Student: The target is an ester cyclase from Actinomycetes: MKEIAMTDTISTVPVAEPGSLDLAFALDWYQRWLDAWNSHEPDRLKELVTDDFALQTPTTLMTGVLARGPQGASDYMRFVVTAYPDLMWEMIAPPMFRLDVRQAAYTWRGTGHFTGVLEPGAIPGTGNAFRFEGLEVFSFRGERVCALNAVYDLATLNRQTGVYQAARAARGRP

The starting design is a 73-residue minibinder: SEAARRERKRLLRQLLKMIAGADPKESRKITKAFMKKYPHAVNTDFQRHVLVFLMAKNDGEVRTAEEYEALMA

Where do they meet?

Tutor: The binder's third helix lies against target residues Met62 and Thr63, the loop from Pro120 to Ile123, and the helical stretch around Tyr164 with the loop that follows. Its second and fourth helices add contacts at the edges. Every structure and outcome here is computed, with nothing measured. Each design is compared with the baseline, the best so far.

Student: Does Met55 to Ala improve binding?

Tutor: No, predicted binding is worse. In the third helix, Met55 rests against target Met62, Val163 and Tyr164. Alanine keeps the Met62 contact and a backbone hydrogen bond to Tyr164, but seems too short to bridge this hydrophobic patch.

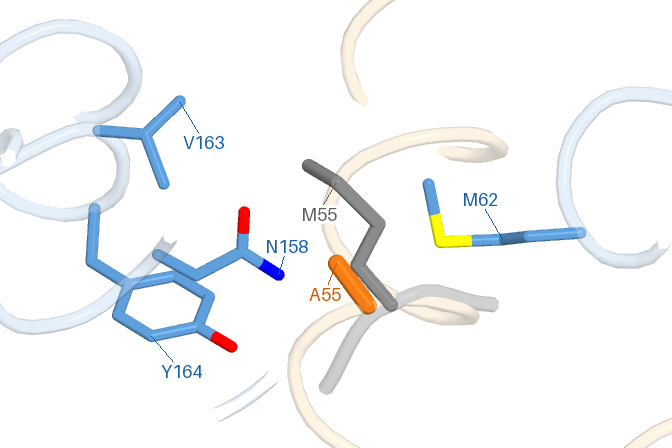
Met55 to Ala, with the old side chain gray, the new one orange, and target Met62, Val163 and Tyr164 blue. Only one of the repeated predictions is pictured each time, with dashes for its possible hydrogen bonds; the text counts only contacts that most of the models share.

Student: What is the impact of Lys25 to Gln?

Tutor: Negligible, the prediction suggests. Lys25, in the second helix, touches target Leu61, while glutamine finds no steady partner. That contact apparently matters little, and the baseline stays.

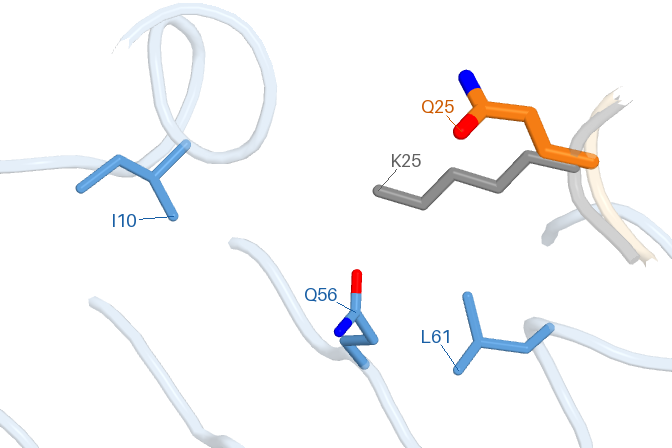
Lys25 to Gln, with target Ile10, Gln56 and Leu61.

Student: Does Asp59 to Val make a better or a worse binder?

Tutor: A worse one, as modelled. From the third helix, Asp59 hydrogen-bonds to target Asn158 and Tyr164. Valine still touches target Ala155, but its side chain cannot form those bonds. A new bond from binder Glu61 to target Tyr164 apparently fails to compensate.

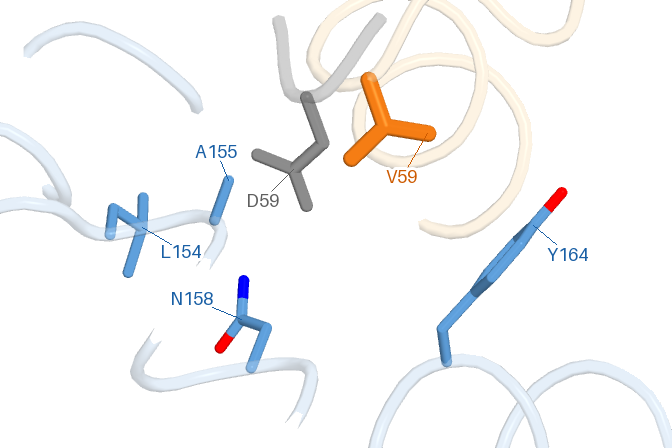
Asp59 to Val, with target Ala155, Asn158 and Tyr164.

Student: Does the Met55 to Val design bind less or more avidly than the baseline?

Tutor: Less avidly, by prediction. Valine touches target Tyr164 but loses Met62 and Val163. Being hydrophobic seems insufficient here without methionine's reach.

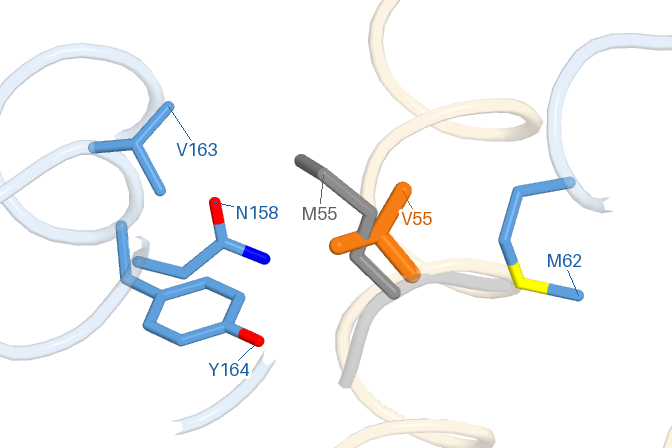
Met55 to Val, with target Met62, Val163 and Tyr164.

Student: Does Asp59 to Lys help binding?

Tutor: No, it is predicted to be far worse, and the binder cannot be placed reliably. Lysine is long, positive and unable to accept hydrogen bonds through its side chain, so it plausibly cannot replace aspartate beside target Asn158 and Tyr164.

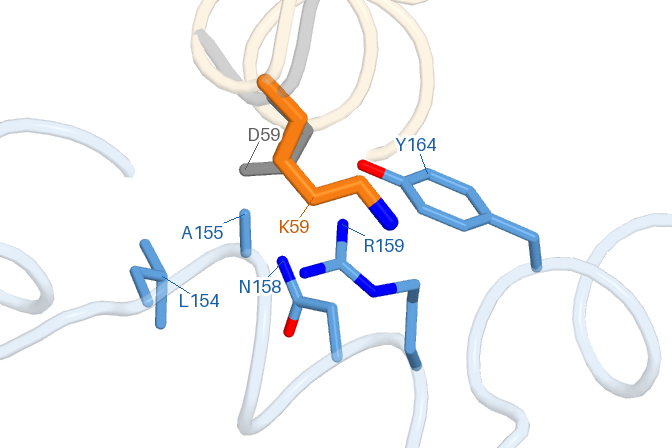
Asp59 to Lys laid onto the baseline's pose, with target Asn158, Arg159 and Tyr164.

Student: How would you describe the effect of Val52 to Leu?

Tutor: Negative, according to the prediction. Val52, in the third helix, sits against target Tyr164 and Ala167. Leucine keeps both and reaches target Ile123, but other contacts rearrange, with binder Leu51 trading target Thr63 for Leu118. The extra bulk may disturb the surrounding fit.

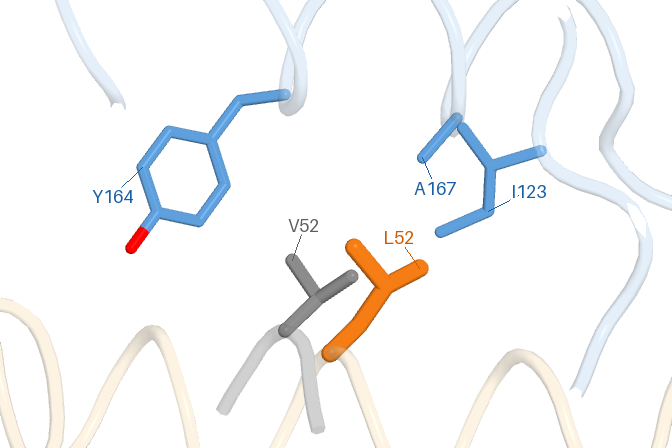
Val52 to Leu, with target Ile123, Tyr164 and Ala167.

Student: Is the binder better or worse with Gln47 to Asn?

Tutor: Better, as computed, and this becomes the baseline. Gln47, in the third helix, only grazes target Pro120 and Gly121. Asparagine, one carbon shorter, settles against Pro120, and binder Leu51 gains target Leu118. The shorter amide may let the helix sit more snugly against this loop.

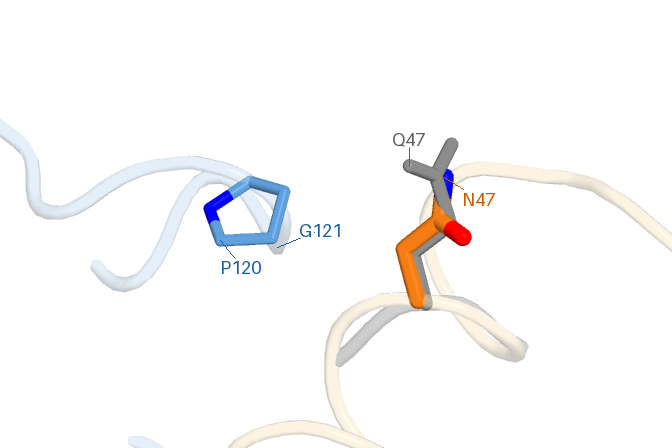
Gln47 to Asn, with target Pro120 and Gly121.

Student: Would Met55 to Arg bind less or more avidly?

Tutor: Far less avidly, by prediction. Arginine reaches target Met62, Leu118 and Val163, but loses methionine's packing and backbone hydrogen bond with Tyr164, and the binder shifts. It has the length, yet its charge probably suits this hydrophobic patch poorly.

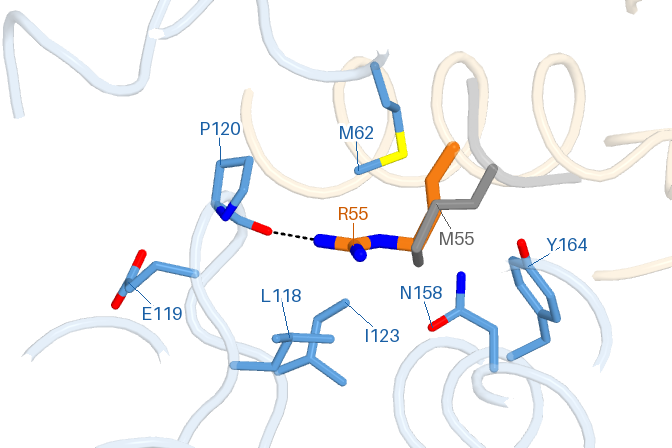
Met55 to Arg, with target Met62, Leu118 and Tyr164.

Student: Does Leu51 to Ile strengthen binding?

Tutor: No, predicted binding falls sharply. From the third helix, Leu51 spans target Met62, Thr63, Leu118 and Pro120. Isoleucine retains only Pro120, the binder moves, and its Met55 loses target Met62. The two side chains are the same size, so branching closer to the backbone is the likely problem.

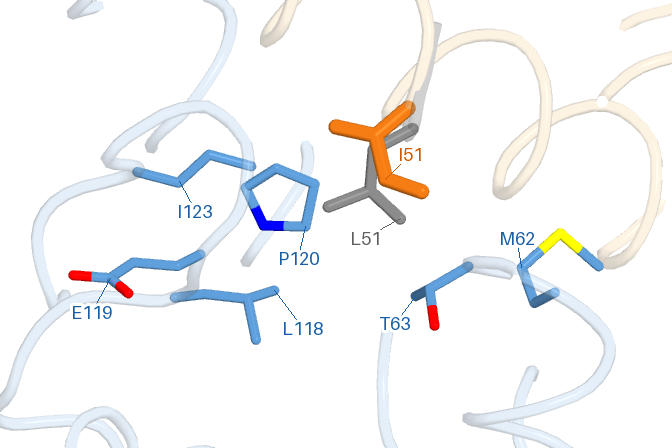
Leu51 to Ile, with target Met62, Thr63, Leu118 and Pro120.

Student: What effect does Met72 to Ser have?

Tutor: A strongly negative one in the prediction, with no dependable bound arrangement. Met72, in the fourth helix, lies against target Ala167 and Arg168 and makes a backbone hydrogen bond to Arg171. Small, polar serine probably cannot supply the packing that holds this end down.

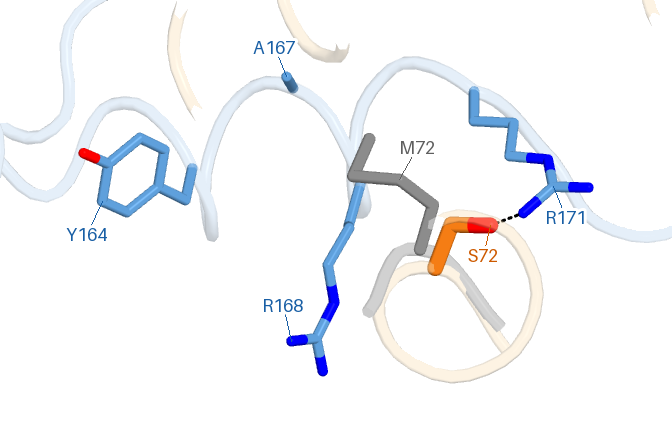
Met72 to Ser, with target Ala167, Arg168 and Arg171.

Student: Does Thr44 to Tyr give a better or a worse binder?

Tutor: A far worse one, as modelled. Thr44, in the third helix, touches target Gly121 and Pro174, while tyrosine keeps only Pro174. The ring may be too large to sit between these loops, though that lost contact hardly explains so large a drop.

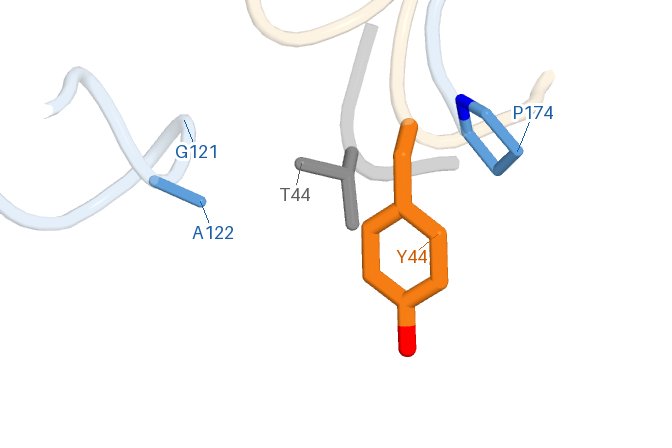
Thr44 to Tyr, with target Gly121, Ala122 and Pro174.

Student: Is binding weaker or stronger with Asn58 to Val?

Tutor: It is expected to be much weaker, and no trustworthy pose emerges. Asn58, in the third helix, rests on target Met62. Valine's branching may fit badly or strain the helix, but the contacts don't reveal the cause.

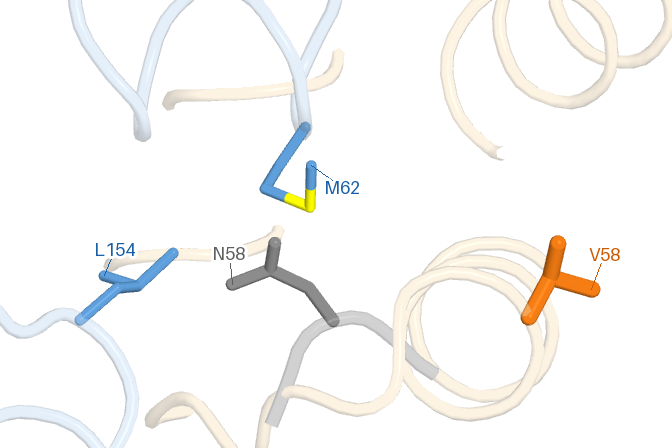
Asn58 to Val laid onto the baseline's pose, with target Met62 and Leu154.

Student: Does Pro24 to Gly improve binding?

Tutor: Yes, predicted binding goes up, and Gly24 joins Asn47 in the baseline. Pro24, in the second helix, presses on target Met62, whereas glycine only brushes the stretch from Leu61 to Gly64. Elsewhere, binder Met55 gains target Leu118, and binder Leu71 gains a backbone hydrogen bond to target Arg168. Removing the rigid ring may let the rest of the binder settle.

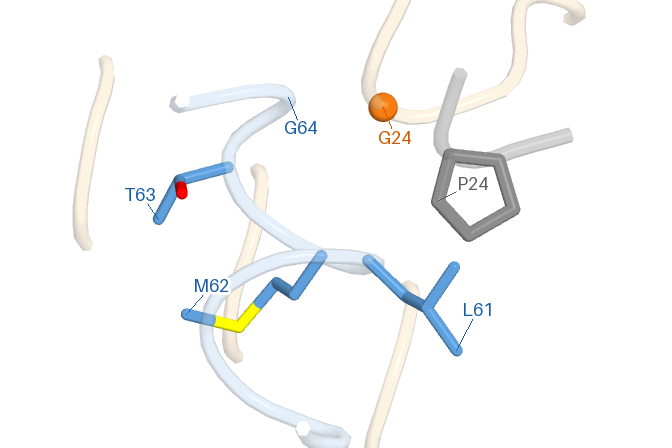
Pro24 to Gly, with target Leu61, Met62, Thr63 and Gly64.

Student: What is the impact of changing Asn47 to Gln, the original residue?

Tutor: Strongly negative, as computed, so Asn47 stays. Both residues touch target Pro120 here, but among other rearrangements, binder Arg48 loses its hydrogen bond to the backbone of target Arg173. The longer amide may act indirectly, since its own contact doesn't explain the drop.

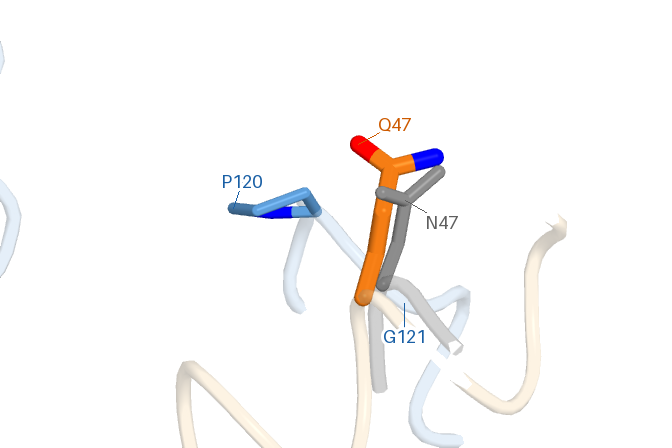
Asn47 to Gln, with target Pro120 and Gly121.

Student: Does Val52 to Trp leave the binder better or worse?

Tutor: Far worse, by prediction, with no reliable placement on the target. Valine's space against target Tyr164 and Ala167 probably cannot hold a large double ring, consistent with the milder setback from leucine.

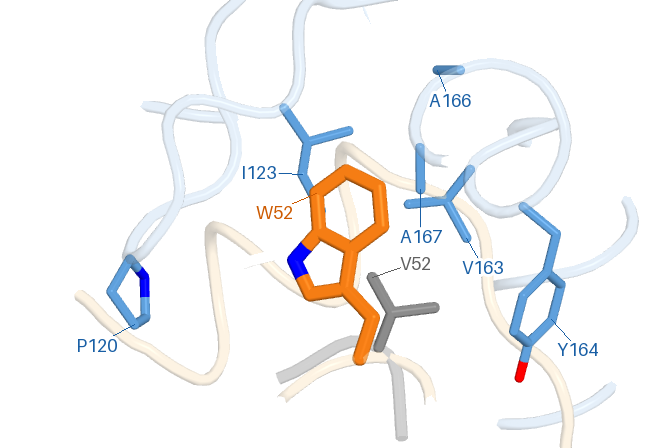
Val52 to Trp laid onto the baseline's pose, with target Ile123, Tyr164 and Ala167.

Student: Does the Leu71 to Phe design bind less or more avidly?

Tutor: More avidly, as modelled, so Phe71 is carried forward too. This fourth-helix position keeps its backbone hydrogen bond to target Arg168 and now also meets Tyr164, while binder Met72 gains packing against target Arg171. Contact between the two aromatic rings plausibly helps secure the helix.

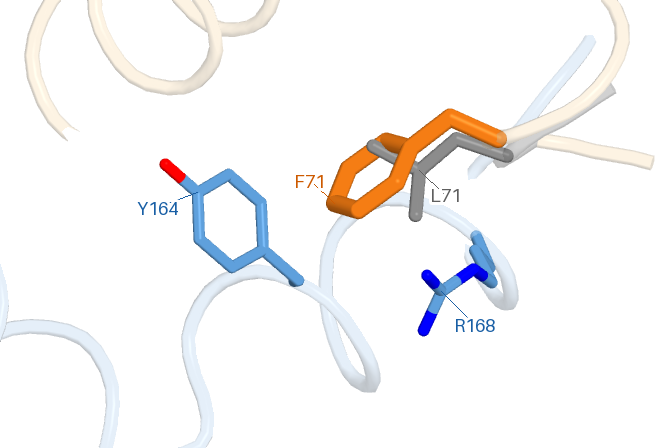
Leu71 to Phe, with target Tyr164 and Arg168.

Student: Does Arg48 to Glu make it bind better?

Tutor: No, computed binding is far worse. From the third helix, Arg48 hydrogen-bonds to the backbone of target Gly121, Ala170 and Arg173. Glutamate still touches target Gly121 and Ile123 but loses those bonds, presumably because it cannot donate to carbonyl oxygens. Binder Thr44 and Asp45 lose contacts with the target's loops as well.

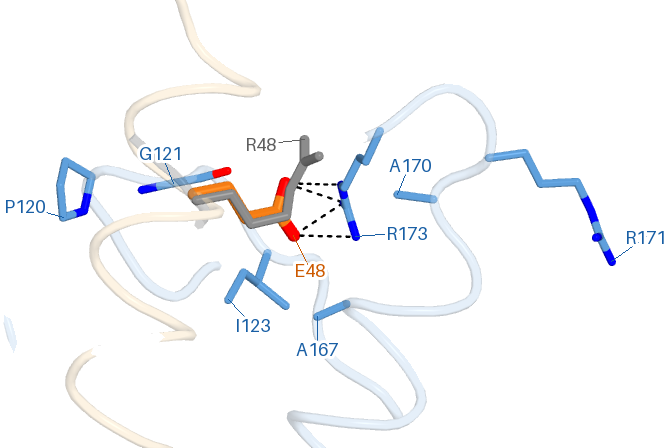
Arg48 to Glu, with target Gly121, Ile123, Ala170 and Arg173.

Student: How would you describe the impact of Asn47 to Glu?

Tutor: Most likely negligible, going by the prediction, so the baseline keeps Asn47. Asparagine now only skims target Pro120 and Gly121, and glutamate rests on Pro120. Glutamate is as long as glutamine, so length alone cannot explain glutamine's poor showing.

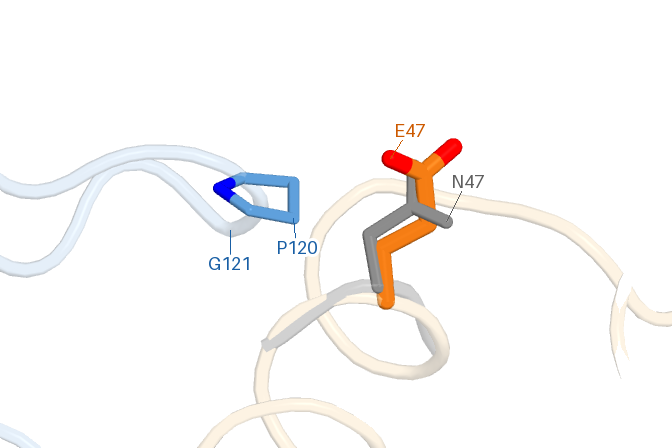
Asn47 to Glu, with target Pro120 and Gly121.

Student: Which design is best overall?

Tutor: The one combining Pro24 to Gly, Gln47 to Asn and Leu71 to Phe. It is predicted to bind far better than the start, with a confidently modelled interface. Its sequence is: SEAARRERKRLLRQLLKMIAGADGKESRKITKAFMKKYPHAVNTDFNRHVLVFLMAKNDGEVRTAEEYEAFMA

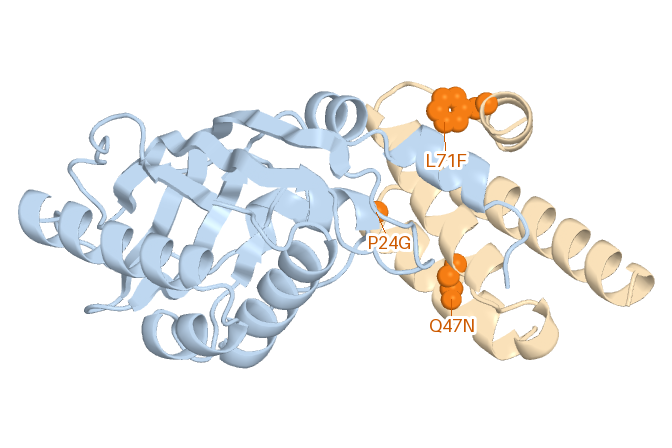
The final complex, with the target pale blue, the binder pale orange, and side chains that differ from the start as orange spheres.

Student: What does this target want from a binder?

Tutor: The predictions favor a closely fitted hydrophobic centre on the binder's third helix: leucine at 51 against target Leu118 and Pro120, compact valine at 52 against target Tyr164 and Ala167, and long, uncharged methionine at 55 reaching from target Met62 to Tyr164.

They favor polar anchors on either side, with binder Arg48 donating hydrogen bonds to the target's backbone and binder Asp59 bonding to target Asn158 and Tyr164. On the fourth helix, aromatic Phe71 and long Met72 cover the target surface from Tyr164 to Arg171. Elsewhere on the binder, they prefer glycine at 24, threonine at 44, asparagine or glutamate at 47, and asparagine at 58, while 25 accepts lysine or glutamine.

They argue against extra bulk at binder positions 44 and 52, glutamine at 47, shortening 55 or 72, branching near the backbone at 51, 55, 58 or 59, a positive charge at 55, and reversing the charge at 48 or 59.